# Tuning a minibinder against a C-type lectin domain

The starting design was a 63-residue minibinder, modelled against a protein with a C-type lectin domain from Elopomorpha, the fish group that includes eels and tarpons.

Target sequence: MNKDKDLLQRDYNNLTEENKKQREAYNNSTEQLQRDLDAVVVKFPVLDQYCSLRSQKRVCRPCPEGWKQRNSTCYYFSTERKSWKDSRIDCLKQGADLVIIESKEKQDFIFKDTREGYYWIGLSDSETEGTWLWVDGTPLQKDKG

Starting binder: QLAVIHRAESDGDRPPVLTRPESAALIESRPDDDNSLRIYLSDGEVLLMSFDDDGRMTVRPAQ

This is the structural model for those sequences.
């Protein structure tokens, strides 16, 4: 009778200690991964946009938080209402620019997320009035008709 | 690799009134346009941009 209770108590104590060791090993491995990610971002600061801190954990994604991926391009559909000039300044601060639409694939992707409202694109005549250029300097080609 | 499409200041359901010195272009994606984007230029011109079956861009007045 008493030996059976003692053995059960010992088994309980062993299981409890084993669970504690497993939790500690998991926590140590998770902390090491976080330290490794932090060291990579310190060495390559450009990665801070892609590997951000969330709830005291560094999470890495193919695009910055809130951006949508299509092929090798990350897109951001801003809902803040601004002038074209202020919009472009914000884009450049993020290492981006207003969109250039040069392919059907881009147009179709943009169309899906711009069904309501009006949106700025990277097209301007600010350098020469009446001459419309994309922000990469290429001209808008109108039909020759 | 990073592209932004930014919401313009607008008055609800109407296209915004573009005035100088605004030297910029807007788009509107209308559901009833056949794969075309409307481009509102600050000089008052409205264009339709689309791509043909060969992937070539076509840009025509929206009139």

The binder's first strand paired backbone to backbone with target C74, Y76 and S78, and its second with target Y119 and I121. The long loop between them lay across target Y118 and W120. Further along, binder F51 rested near target K104, and E45 formed a salt bridge with target K142.

All structures and binding effects here were computed, not measured. Each round made substitutions in the parent, the best design up to that point. Residues belong to the binder unless labelled as the target's.

## Round 1: A3V, L26F, S29Q, M49R

Together, A3V, L26F, S29Q and M49R were expected to enhance affinity, and this design became the parent. V3 kept alanine's contacts with target Y75 and V99, offering a branched side chain that suits a strand. F26 put an aromatic ring where leucine had met target Y118 and W120.

Q29 gave up serine's hydrogen bond to target T114, but reached target Y119 and paired with the backbone of target G117. R49 replaced methionine's packing against target I101 with hydrogen bonds to that residue's backbone and to target Q107. Nearby, H6 gained a hydrogen bond to target D90. No single substitution could be credited.

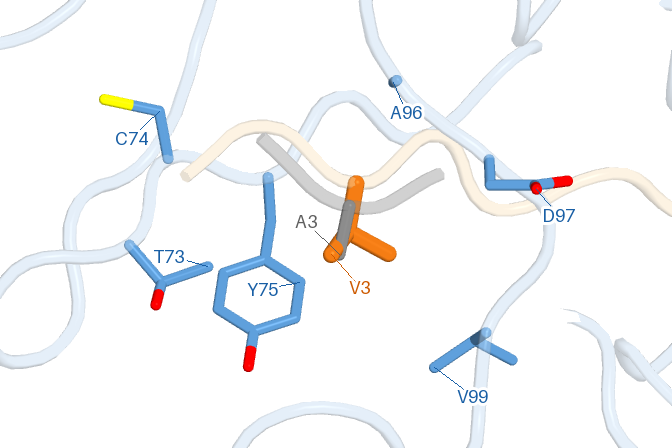
A3V, with the old side chain in gray, the new one in orange and target residues, including Y75 and V99, in blue. In every panel, a dashed line is a polar contact in that particular model; the text goes by what most predictions agree on, which may be fewer bonds.

## Round 2: L18F, L41F, T58W

The combination of L18F, L41F and T58W ranked about level with the parent, which stayed. F18 lay against target W120 as leucine had, and F41 extended its contact from target W132 to L123 and L140. W58 lost threonine's contact with target D143 and only grazed target K144. Added aromatic bulk brought no net benefit.

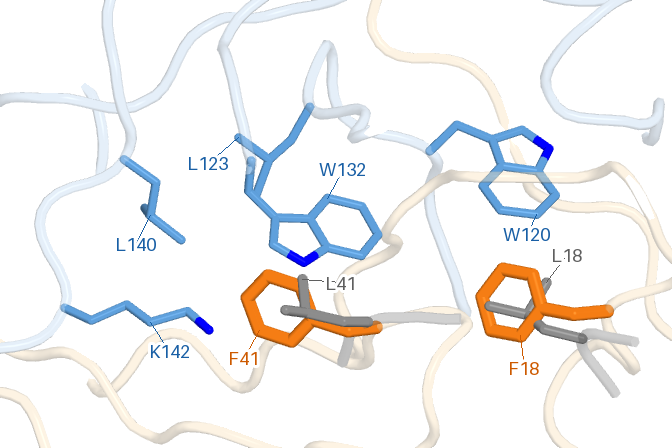
L41F and L18F beside target W120, L123, W132 and L140.

## Round 3: E9P

E9P left the prediction essentially unchanged and was not retained. Glutamate had hydrogen-bonded to the backbone of target K82 and S83. Proline, which has no backbone NH to donate, lost those bonds but nestled against target K82 and W120, apparently an even exchange.

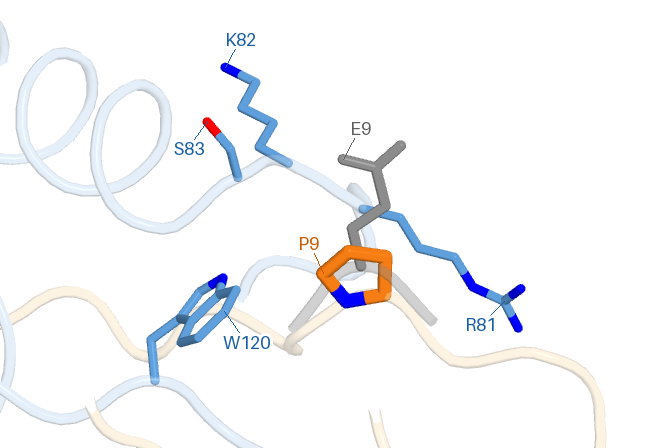
E9P next to target R81, K82, S83 and W120.

## Round 4: E9P, P15L, S23A, N35S

With E9P, P15L, S23A and N35S, the design came out behind in the prediction and was dropped. P9 sat as before, L15 still touched target Y118, and S35 lost a glancing contact with target K104. A23 stayed against target D125 and S126, but serine's hydrogen bonds to target S124 and D125 disappeared. Losing that polar anchor was a plausible cost, though it was not tested alone.

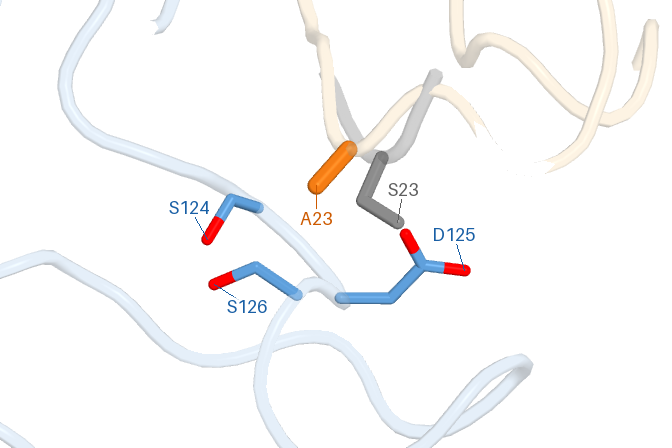
S23A beside target S124, D125 and S126.

## Round 5: S42A

S42A ranked much the same as the parent and was set aside. Serine had only brushed target D125 and W132, and alanine still brushed the tryptophan, so the hydroxyl seemed to contribute little.

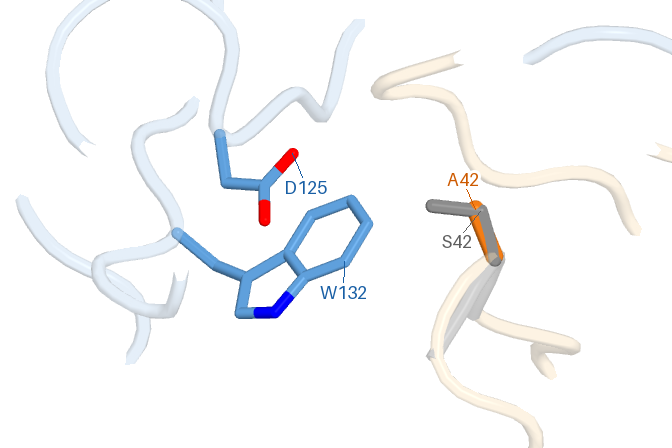
S42A near target D125 and W132.

## Round 6: E9P, P21D, S42A

Combining E9P, P21D and S42A made the design more likely to bind, by the model, and it became the parent. P9 rested on target R81, K82 and W120, while A42 remained peripheral. Position 21 had no stable target contact as either proline or aspartate. Elsewhere, R20 formed a salt bridge with target E129, and the D13 backbone bonded to target Y118.

Both of those contacts had also appeared with E9P alone, so they did not explain the gain. Since E9P and S42A had each been neutral, P21D or the combination may have acted through the shape of the loop.

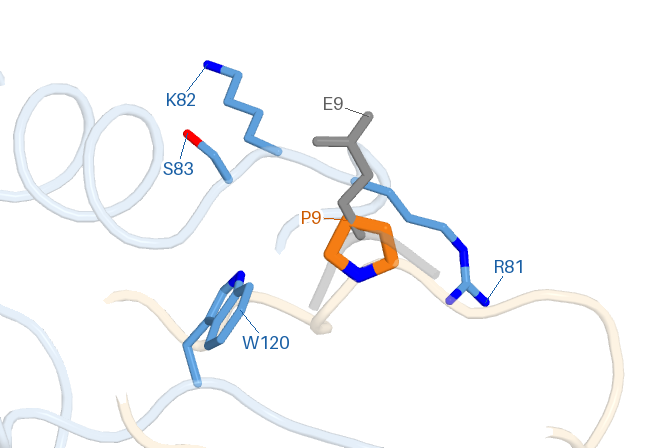
E9P among target R81, K82, S83 and W120.

## Round 7: P16A, L41F, F51Y, R60L

The set P16A, L41F, F51Y and R60L ranked lower and was discarded. A16 lost proline's contact with target Y118, and L60 no longer skimmed target D143. F41 again reached target L123 and L140, while Y51 shifted from target E102 toward Q107. Because L41F had been tolerated in round 2, the lost proline contact and the added tyrosine hydroxyl were likelier suspects.

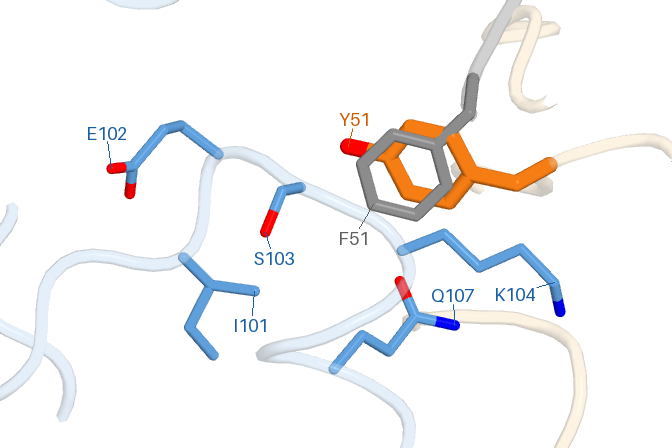
F51Y beside target E102, S103, K104 and Q107.

## Round 8: H6L, P9Y, S23K, L47W

Introducing H6L, P9Y, S23K and L47W was expected to reduce affinity, so the parent stood. Histidine had fitted against target S78, S87 and D90, hydrogen-bonding to the aspartate. Leucine, with no polar atoms in its side chain, made only faint contact.

Y9 kept only target R81, K23 lost the side-chain hydrogen bond to target D125, and W47 kept target K142 but lost L140. Each position gave something up, so the cost could not be pinned on one.

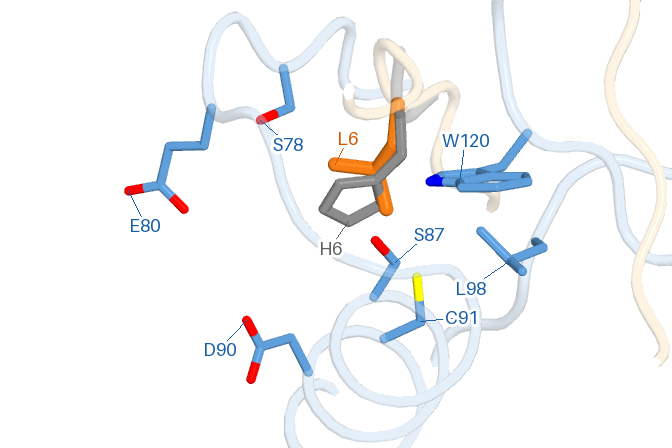
H6L among target S78, S87, D90 and W120.

## Round 9: I5L, E28W, F51L

I5L, E28W and F51L together finished roughly even with the parent and were not kept. L5 preserved the strand pairing and packed against target F77 and V99, but lost target I110 and Y119. W28 touched target Y118 as glutamate had, and L51 retained only target K104. Either the lost packing mattered little or the larger tryptophan compensated.

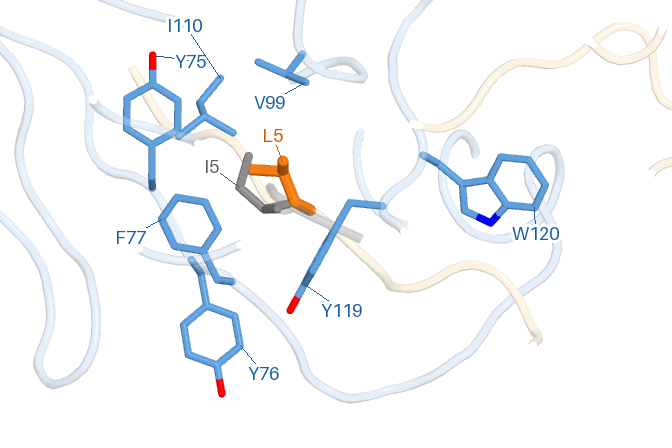
I5L beside target F77, V99, I110 and Y119.

## Round 10: S36G, E45R, R56K

The design carrying S36G, E45R and R56K was less likely to bind, by the model, and was dropped. Position 36 stayed off the target. The charge reversal at position 45 removed the salt bridge to target K142, leaving arginine skimming target G130 and W132. K56 gained a salt bridge to target D143, where arginine had made no contact, but V59 lost its backbone bonds to that residue. The new charge pair apparently did not make up for the losses.

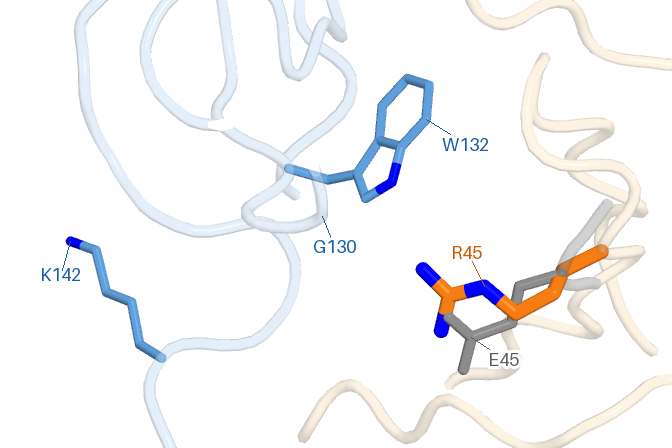
E45R near target G130, W132 and K142.

## Round 11: E28S, L41V, F51Y

E28S, L41V and F51Y came out far behind in the prediction, leaving the parent in place. The smaller S28 and V41 still touched target Y118 and W132, respectively, perhaps covering them less well. Y51 again moved toward target Q107, and Q29 lost its pairing with target G117. F51Y had now appeared in two lower-ranked designs, though never alone.

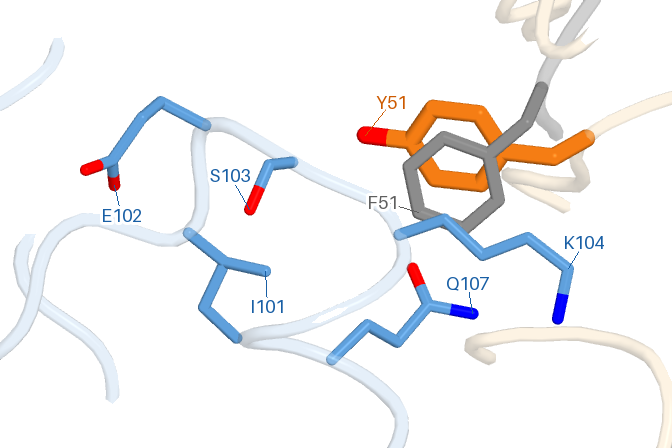
F51Y alongside target S103, K104 and Q107.

## Round 12: A24F

A24F alone was expected to reduce affinity sharply and was rejected. Alanine had sat against target W84, and phenylalanine reached target K85 as well. However, I27 lost target F111, and Q29 lost its backbone bond to target G117. The ring was probably too large for this spot and disturbed the strand that followed.

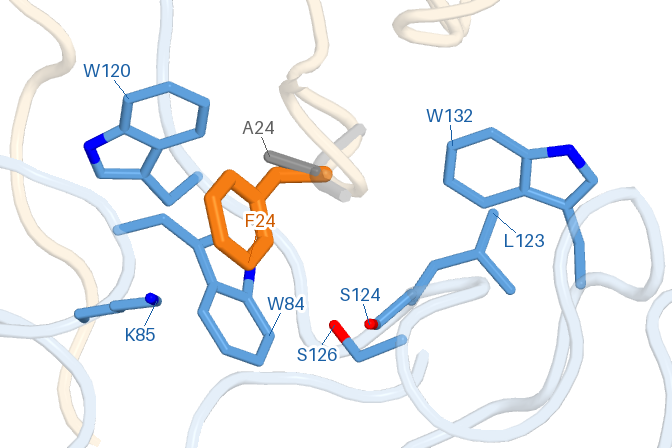
A24F beside target W84, K85 and W120.

## Round 13: A62V

A62V made no appreciable difference to the ranking, and the parent stayed. Neither residue held any lasting contact with the target, as might be expected so near the binder's C-terminus.

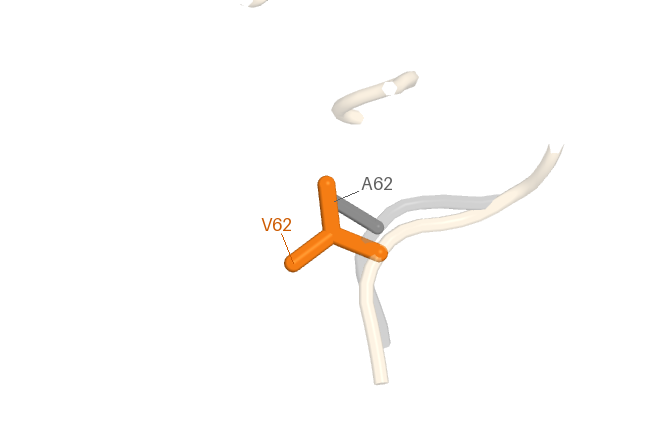
A62V, with no target residue close enough to be drawn.

## Round 14: P15D

With P15D, the design ranked far lower and was discarded. Proline had packed against target Y118, whereas aspartate made no stable contact, and the D13 backbone lost its bond to the same tyrosine. A charged group that prefers water was probably a poor partner for the aromatic ring, and the loop also lost proline's rigidity.

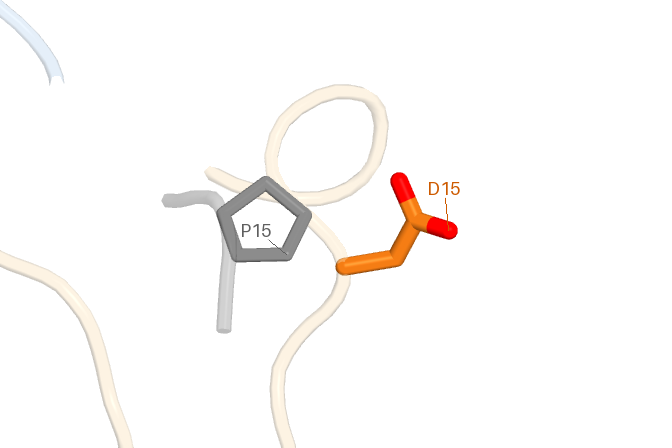
P15D, with the old binder laid onto the new pose and no target residue close enough to be drawn.

## Round 15: V3A, F26L, Q29N

V3A, F26L and Q29N made binding much less likely, by the model, and were not kept. A3 and L26, both restored from the starting design, touched the same target residues as their larger counterparts. N29 even added hydrogen bonds to target T114 and R115, although H6 lost target D90. More hydrogen bonds did not guarantee a better prediction, perhaps because the smaller side chains filled the interface less well.

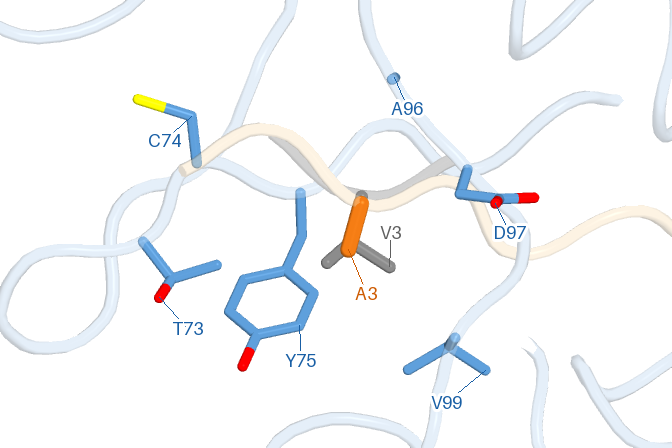
V3A beside target C74, Y75 and V99.

## Round 16: V3A, P9E, F26L

The reversions V3A, P9E and F26L also fell far behind in the prediction and were dropped. A3 kept target Y75 but lost V99, E9 touched only target R81, and L26 remained on target Y118 and W120. Sharing V3A and F26L with round 15 suggested that valine, phenylalanine or both mattered. H6 again lost target D90, but it had done so without a net penalty in round 2.

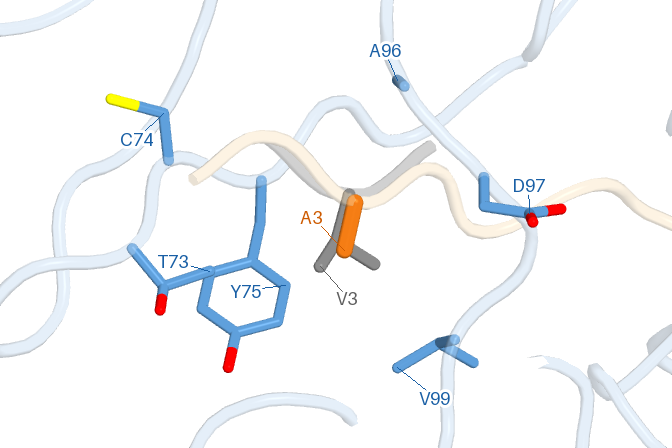
V3A near target Y75, D97 and V99.

## Round 17: L37T

L37T ranked higher and became the parent. Leucine had leaned on target Q107, while threonine made no stable target contact. Q29 now hydrogen-bonded to that glutamine, and F51 packed against it. The smaller side chain may have made room for better partners.

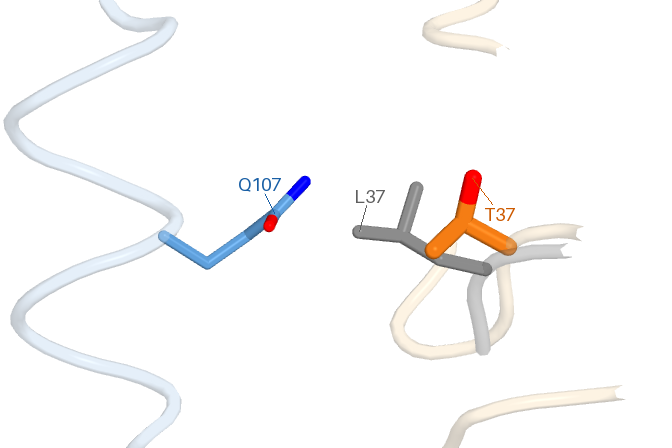
L37T near target Q107.

## The final design

The round 17 design was the best overall. It carried A3V, E9P, P21D, L26F, S29Q, L37T, S42A and M49R, and ranked far above the start, with a confidently predicted interface.

Final binder: QLVVIHRAPSDGDRPPVLTRDESAAFIEQRPDDDNSTRIYLADGEVLLRSFDDDGRMTVRPAQ

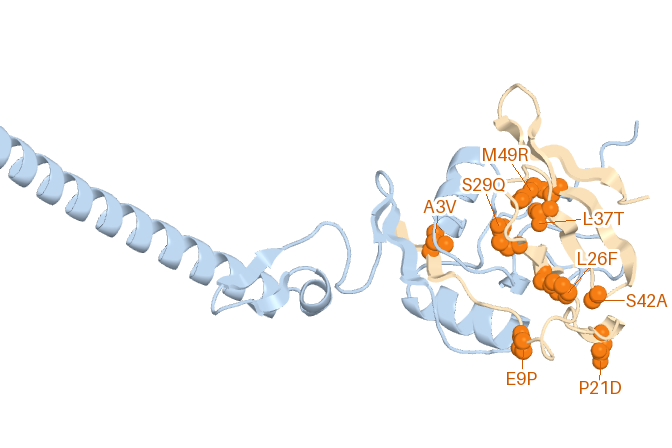
The final complex, with the target in pale blue, the binder in pale orange and side chains that differ from the start as orange spheres.

## What this target wants

The predictions favored two strands paired with the target's backbone, around target C74 to S78 and G117 to I121. Nonpolar side chains filled in along them: valine at position 3, isoleucine or possibly leucine at 5, and phenylalanine at 26, with positions 3 and 26 supported only jointly. Target Y118 and W120 formed the central aromatic surface, met by F26 and the loop prolines. The clearest single-substitution results favored proline over aspartate at 15, alanine over phenylalanine at 24, and threonine over leucine at 37.

Evidence for the polar contacts came from combined substitutions and was less certain. It favored H6 near target D90, S23 at target D125, E45 opposite target K142, and Q29 and R49 around target Q107.

The predictions argued against a negative charge at 15 and a bulky ring at 24, and more tentatively against tyrosine at 51, a positive charge at 45, or shrinking positions 3 and 26 together. Overall, they favored side chains that fitted their space and left neighboring contacts intact over those that simply touched more of the target.